# Reading a nanobody interface with a CHAD domain-containing protein

Target, a CHAD domain-containing protein from Desulfovibrionaceae: MTALPRFFELLAKRWRDWRTWRKLAAEADPRNILALTREIREMALVAARVCPDQEGPLARIQAILDETGRLDSLARLPDFKRLPPGKRILLRQGLLQSREQLLESIQAAPTPTRLLQ

Starting nanobody (VHH): AVQLQASGGGFVQPGGSLRLSCAASGFTFSDYNMGWFRQAPGKEREFVSYIRTNGDSTYYEDSVKGRFTISRDNSKNTVYLQMNSLRAEDTATYYCAASISFVYRGFSEPARYWGQGTQVTVSS

A model of the two together, with the target as the first chain:
Amino acid sequence: MTALPRFFELLAKRWRDWRTWRKLAAEADPRNILALTREIREMALVAARVCPDQEGPLARIQAILDETGRLDSLARLPDFKRLPPGKRILLRQGLLQSREQLLESIQAAPTPTRLLQ
Amino acid sequence: AVQLQASGGGFVQPGGSLRLSCAASGFTFSDYNMGWFRQAPGKEREFVSYIRTNGDSTYYEDSVKGRFTISRDNSKNTVYLQMNSLRAEDTATYYCAASISFVYRGFSEPARYWGQGTQVTVSS
């Protein structure tokens, strides 16, 4: 086998990585970011109702609401479309992390109040 | 009360190394992503690095890649910045910051909690 096959393998890998990046960038377009932000805010409101009034869980939910509120405002601005795709991808990854944190809180939530009432 | 106490700054010659630490209290540290920012006199605050809650994901601004390493110890509520091969342009006040969702913001709002900063001066 000559060096040409390895050269083409490297080019093919770079092209696959580029295609993957483009797909991720498309998933992180401003409209998708805005929709995911709003989904997370709705989940946070649900979590607030099902999680008991305890300092830890409520603080987590409030922090998510505060940060997603700021992101919702930014995502509505015309300049958000000019944000580099890499930054939008990282924003989406952070939103997905927060979604997982909310799911964990809801799924692991103790009985919101004692069952005995 | 929330506190982010940054330390480890100082004076160092070009090519030298420093290790910054940021001790956190008043919040559930393991829920938060942690980041480092810096501000040189007369310049806007700029992003340096961040690390996600579990420590598996890190990001670095291009100018510090390969020279700086962020790490965290959730058992000690502390985030670190190991700075190697320091240059004059690294001179700045370094701030640690915390955000529950995502900290990286090239142009947007600061993180939820901020430390007071520690000075790093690279002479000549």
């Amino acid at each position: 086998m000559t060096a040409l096959p390895r050269f083409f393998e490297l080019l093919a890998k770079r092209w696959r990585d580029w295609r993957t990046w483009r797909k991720l960038a498309a998933e992180a377009d401003p409209r998708n970011i805005l929709a995911l932000t709003r989904e997370i805010r709705e989940m946070a409101l649900v979590a607030a109702r099902v999680c008991p009034d305890q300092e830890g869980p409520l603080a987590r939910i409030q922090a998510i609401l505060d940060e997603t509120g700021r992101l919702d405002s930014l995502a509505r601005l015309p300049d958000f479309k000019r944000l580099p795709p890499g930054k939008r991808i990282l924003l989406r990854q952070g939103l997905l992390q927060s979604r997982e944190q909310l799911l964990e809180s809801i799924q692991a939530a103790p009985t919101p109040t004692r069952l005995l009432q | 009360a929330v506190q982010l106490q940054a330390s480890g700054g100082g004076f160092v010659q070009p090519g030298g190394s420093l290790r910054l630490s940021c001790a956190a209290s008043g919040f559930t540290f393991s829920d938060y992503n942690m980041g480092w920012f810096r501000q040189a006199p007369g310049k806007e605050r700029e992003f340096v690095s961040y690390i996600r809650t579990n420590g598996d994901s890190t990001y670095y601004e291009d100018s510090v890649k390969g020279r700086f390493t962020i790490s965290r110890d959730n058992s000690k509520n502390t985030v670190y910045l190991q700075m190697n091969s320091l240059r004059a342009e690294d001179t700045a006040t370094y701030y640690c910051a915390a955000s529950i969702s995502f900290v990286y913001r090239g142009f947007s709002e600061p993180a939820r909690y901020w430390g007071q900063g520690t000075q790093v001066t690279v002479s000549s």

The site is mostly helical. One target stretch presents charged R60, D66, E67 and R70 alongside A63, L71 and L74. Another runs from K87 through nonpolar L90 and L91 to polar Q97, S98 and Q101. The binder engages them chiefly through CDR3, with help from CDR1 and CDR2.

All structures and binding effects here are computed, not measured. Each mutant is built on and compared with the baseline, the best design so far. Mutations are always in the binder, and numbering is sequential along each chain.

## 1. Y104F

Should Y104F be adopted, the target is predicted to be held more tightly. In CDR3, the tyrosine lies against target K87, whereas phenylalanine meets target L91. Removing the hydroxyl probably suits the ring to this nonpolar neighbor. The mutant becomes the baseline.

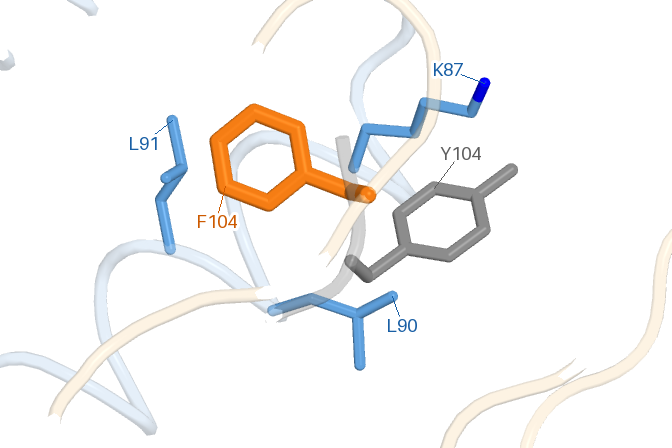
Y104F, with the old side chain gray, the new one orange, and target K87, L90 and L91 blue. Here and below, any dashes link polar atoms that lie close in one sampled model; only those that persist from model to model count as bonds in the text.

## 2. Y32H

Following Y32H, the complex shows severely impaired predicted binding. Y32 in CDR1 only grazes target A63, so direct contacts do not explain the loss, and the mutant has no reliable pose to inspect. The tyrosine may support the binder's own loops, and it stays.

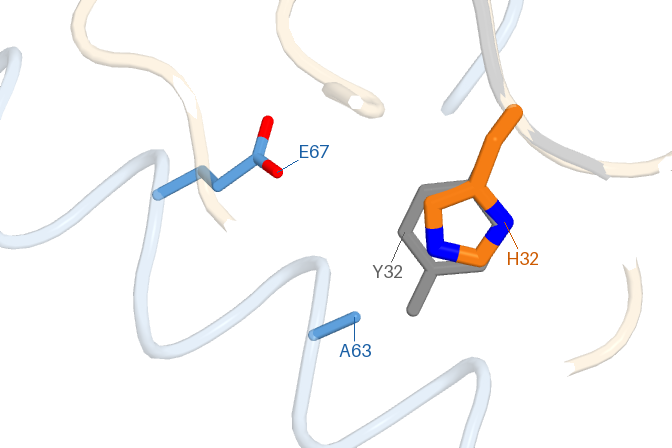
Y32H overlaid on the baseline pose, near target A63 and E67.

## 3. N33S/S99M

Assuming the binder acquires N33S/S99M, the complex is expected to be much less stable. N33 in CDR1 hydrogen-bonds to target Q97, and S99 in CDR3 to target E67. The mutant cannot be placed confidently. Serine may be too short at 33, or methionine too bulky at 99, but the effects cannot be separated. Neither is kept.

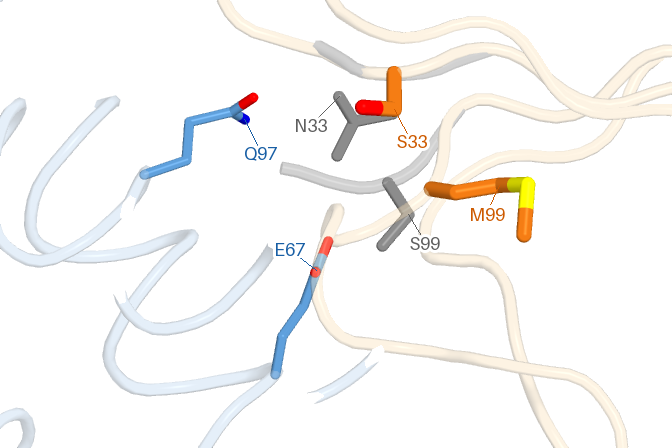
N33S/S99M overlaid on the baseline pose, with target E67 and Q97.

## 4. S101R

Should S101R be made, the modelled hold on the target will be far weaker. S101 in CDR3 hydrogen-bonds to target S98 and, through its backbone, to target E67. No dependable pose emerges with arginine, which plausibly cannot fit where the loop approaches so closely. Serine remains.

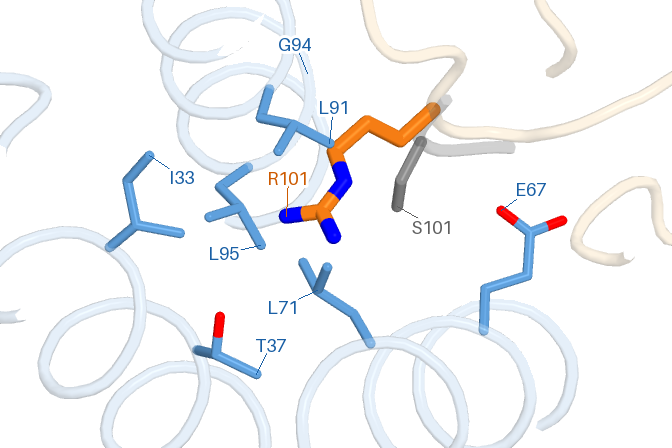
S101R superimposed on the baseline pose, among target residues including E67, L71, L91 and L95.

## 5. R52N/E109D

Following R52N/E109D, computed binding is about unchanged. R52 in CDR2 touches and hydrogen-bonds to target Q93 and Q97, while asparagine merely brushes Q97. In CDR3, E109 has a backbone hydrogen bond with target R70, but aspartate keeps no steady contact.

The pose shifts, bringing binder Y50 against target L90 and binder Y59 against target G86, while binder S57 hydrogen-bonds to target Q93. These gains may offset the losses. The baseline stands.

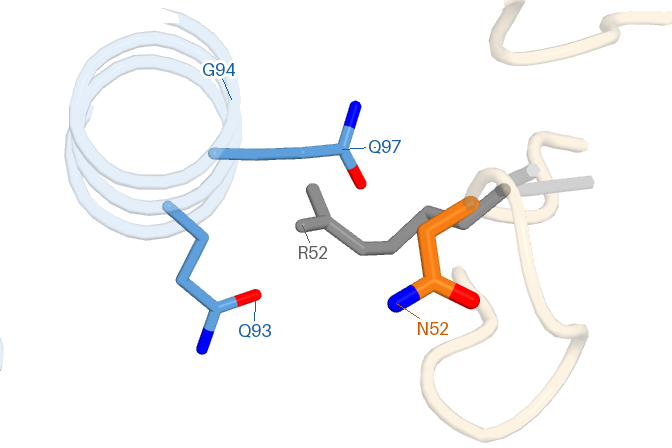
R52N beside target Q93, G94 and Q97.

## 6. F102Y

Assuming the binder takes on F102Y, the complex is predicted to be about as stable as before. F102 in CDR3 nestles among target E67, L71, L91 and L95. Tyrosine retains L71 and L91, and binder Y50 gains contact with target L90. The hydroxyl seems tolerated without benefit, so phenylalanine stays.

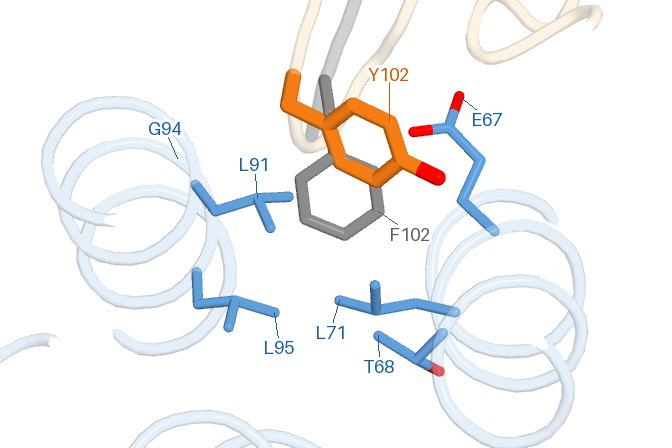
F102Y among target E67, T68, L71, L91, G94 and L95.

## 7. A111V

Should A111V be introduced, the target is expected to be held far more weakly. A111 in CDR3 has a backbone hydrogen bond with target R70, and the mutant yields no trustworthy pose. Valine offers the same backbone groups, so its extra bulk may be disturbing the loop. Alanine is retained.

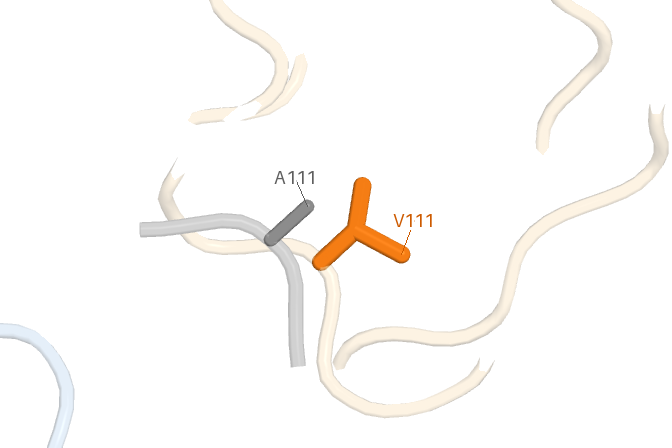
A111V, with no target residue near enough to be drawn.

## 8. S99D

Following S99D, predicted binding falls sharply. The CDR3 serine hydrogen-bonds to target E67, whereas aspartate would bring a larger, negative group toward that carboxylate. Crowding could apply to both this and the earlier methionine, with repulsion added here, though the mutant's placement is uncertain. S99 stays.

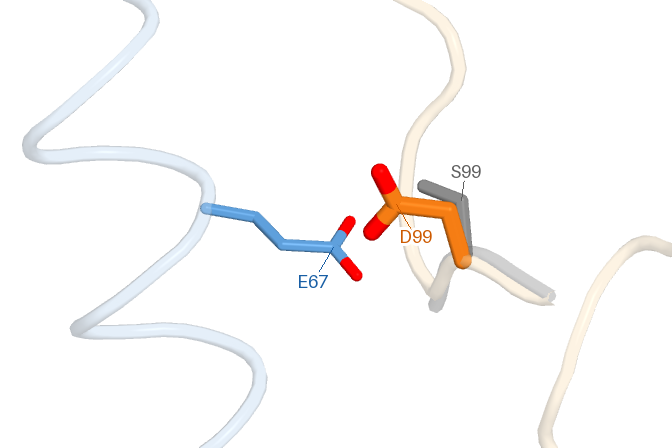
S99D overlaid on the baseline pose, beside target E67.

## 9. R112H

Assuming the binder acquires R112H, the modelled complex will be much less stable. R112 in CDR3 rests on target A63 and forms a salt bridge with target D66. Histidine, shorter and mostly neutral, probably cannot replace that pairing, and no convincing pose is found. Arginine is kept.

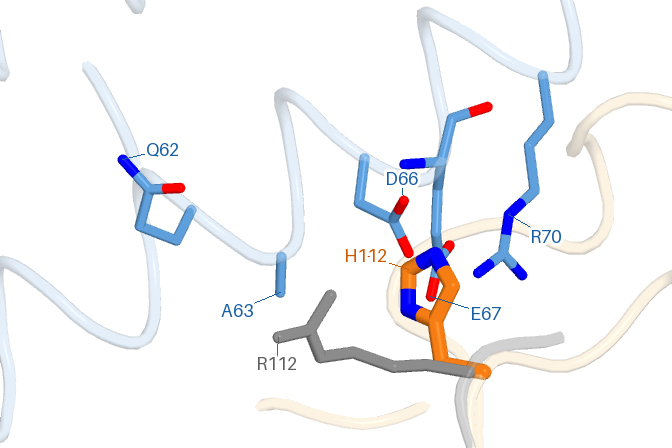
R112H laid onto the baseline pose, near target A63, D66 and R70.

## 10. R105I

Should R105I be adopted, a tighter hold on the target is predicted. R105 in CDR3 puts its positive charge near target K87, also positive. Isoleucine instead lies against that lysine, likely exchanging repulsion for contact with its hydrocarbon stem. R105I joins Y104F in the baseline.

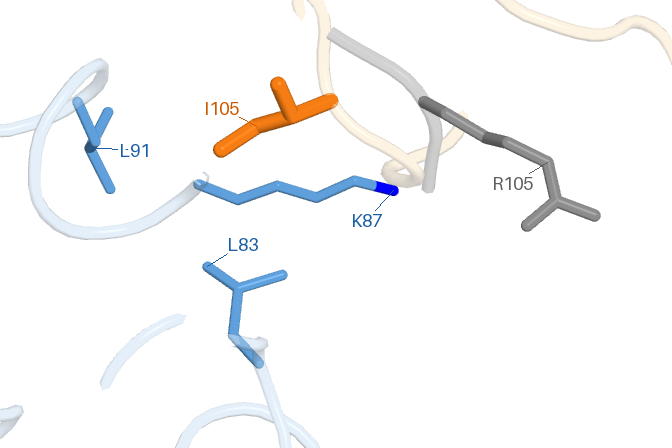
R105I with target L83, K87 and L91.

## 11. A111E

Following A111E, the complex shows greatly impaired computed binding. In this baseline, CDR3's A111 only skims target R70. Glutamate might seem a natural partner for that arginine, yet the mutant has no reliable pose. Together with valine, it suggests a position that needs a small side chain. Alanine stays.

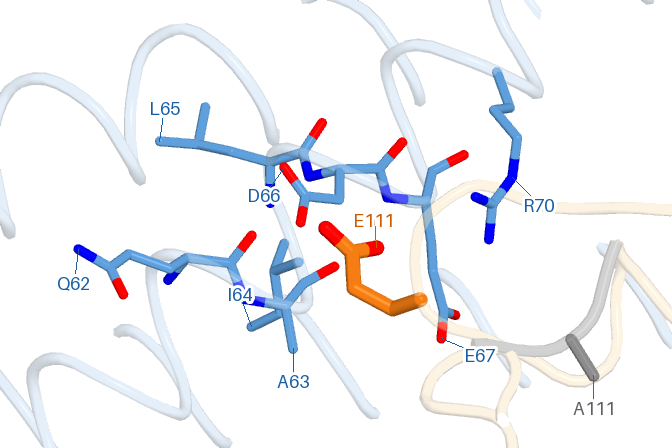
A111E superimposed on the baseline pose, near target residues including D66, E67 and R70.

## 12. V103Y/R112V

Assuming both V103Y and R112V are made, the complex is expected to be far less stable. In CDR3, V103 touches target L90, while R112 contacts target A63 and pairs with D66. The mutant's binding arrangement is unresolved. Losing the salt bridge would fit the R112H result, but the bulky tyrosine may also contribute. Both are dropped.

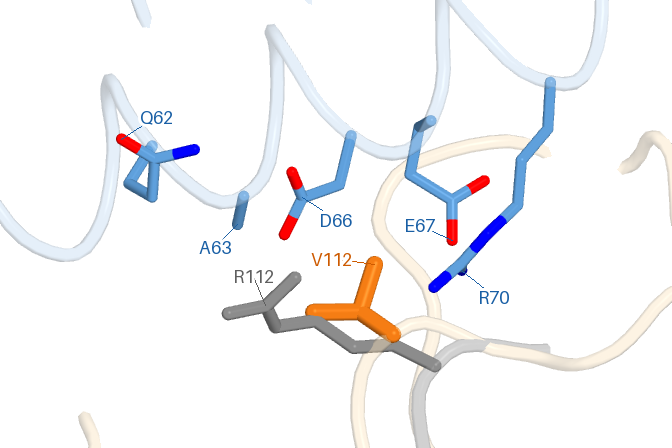
R112V with target Q62, A63, D66, E67 and R70.

## 13. Y59W/V103L

Should Y59W/V103L be adopted, the target is predicted to be held more tightly. Tryptophan in CDR2 keeps the tyrosine's contact with target L90. In CDR3, leucine gives up valine's contact with L90 and only brushes target L91.

Elsewhere, binder F104 settles against target R70, L71 and L74. Hydrogen bonds from binder R52, S99 and the P110 backbone to target Q97, E67 and R70, respectively, disappear. Better packing may outweigh them, although neither mutation can be credited alone. Both enter the baseline.

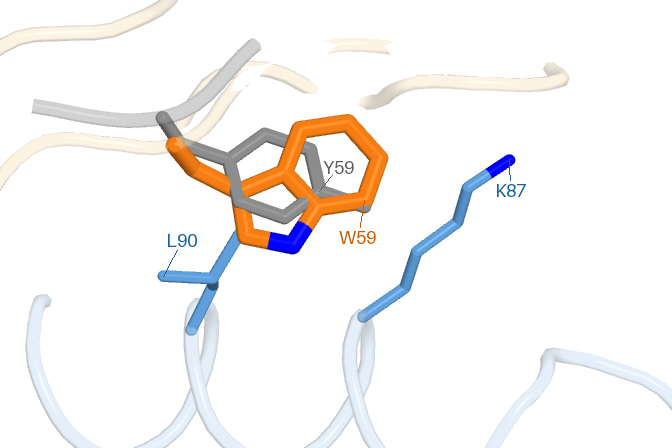
Y59W beside target K87 and L90.

## 14. F102K

Following F102K, modelled binding is much poorer. CDR3's F102 now contacts target E67, T68, L71, L91, G94 and L95, with a backbone hydrogen bond to E67. Lysine gives no credible pose, probably because it removes the ring and puts a charge in a largely nonpolar pocket. Phenylalanine remains.

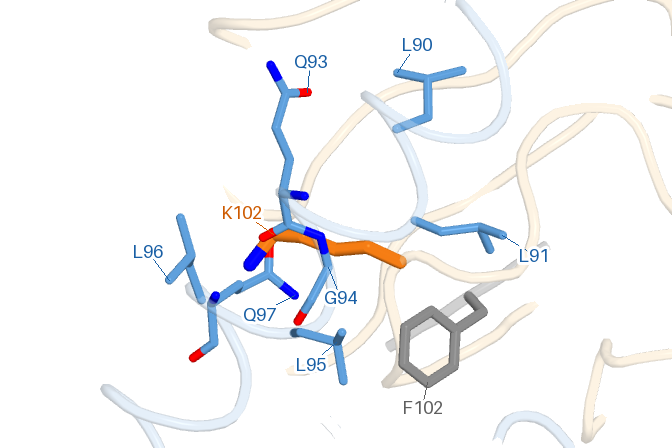
F102K overlaid on the baseline pose, near target L91, G94 and L95.

## 15. Y50D

Assuming the binder acquires Y50D, the complex is predicted to be far less stable. Y50 in CDR2 leans on target L90, while aspartate makes no lasting contact. Binder R52 gains contacts with target Q93, and binder S99 regains its bond to target E67. However, binder F102 loses its backbone bond to E67 and its contact with target L95, and binder F104 leaves target R70. Replacing the ring with a charge seems to unsettle CDR3 too. Tyrosine stays.

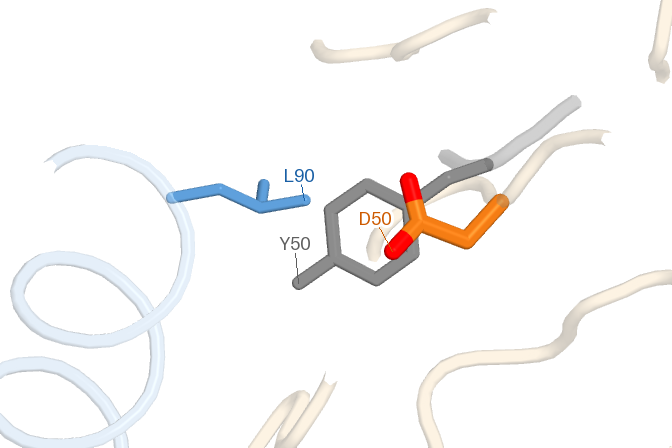
Y50D beside target L90.

## The best design and what the target wants

The best design carries Y59W/V103L/Y104F/R105I: AVQLQASGGGFVQPGGSLRLSCAASGFTFSDYNMGWFRQAPGKEREFVSYIRTNGDSTWYEDSVKGRFTISRDNSKNTVYLQMNSLRAEDTATYYCAASISFLFIGFSEPARYWGQGTQVTVSS

Its predicted binding is far better than the starting design's, with moderate confidence in the modelled interface.

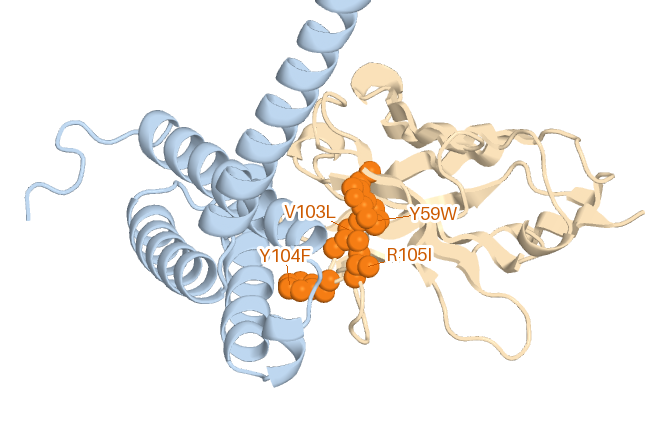
The final complex, with the target pale blue, the binder pale orange, and side chains that differ from the start as orange spheres.

The predictions favor a largely nonpolar CDR3 anchored by backbone hydrogen bonds from residues 100–102 to target E67. Binder I100 lies against target A63 and I64, an aromatic ring at 102 sits among target L71, L91 and L95, and binder F104 and F107 meet target L74. Isoleucine at 105 suits target K87 better than arginine does. In CDR2, aromatic residues at 50 and 59 cover target L90.

Around this core, the favored design pairs binder D31 with target R60, binder N33 with target Q97, and binder R112 with target D66. The predictions favor keeping Y32 and small residues at 99, 101 and 111. They argue against replacing R112, placing an acid beside target E67, or exchanging the rings at 50 and 102 for charged side chains.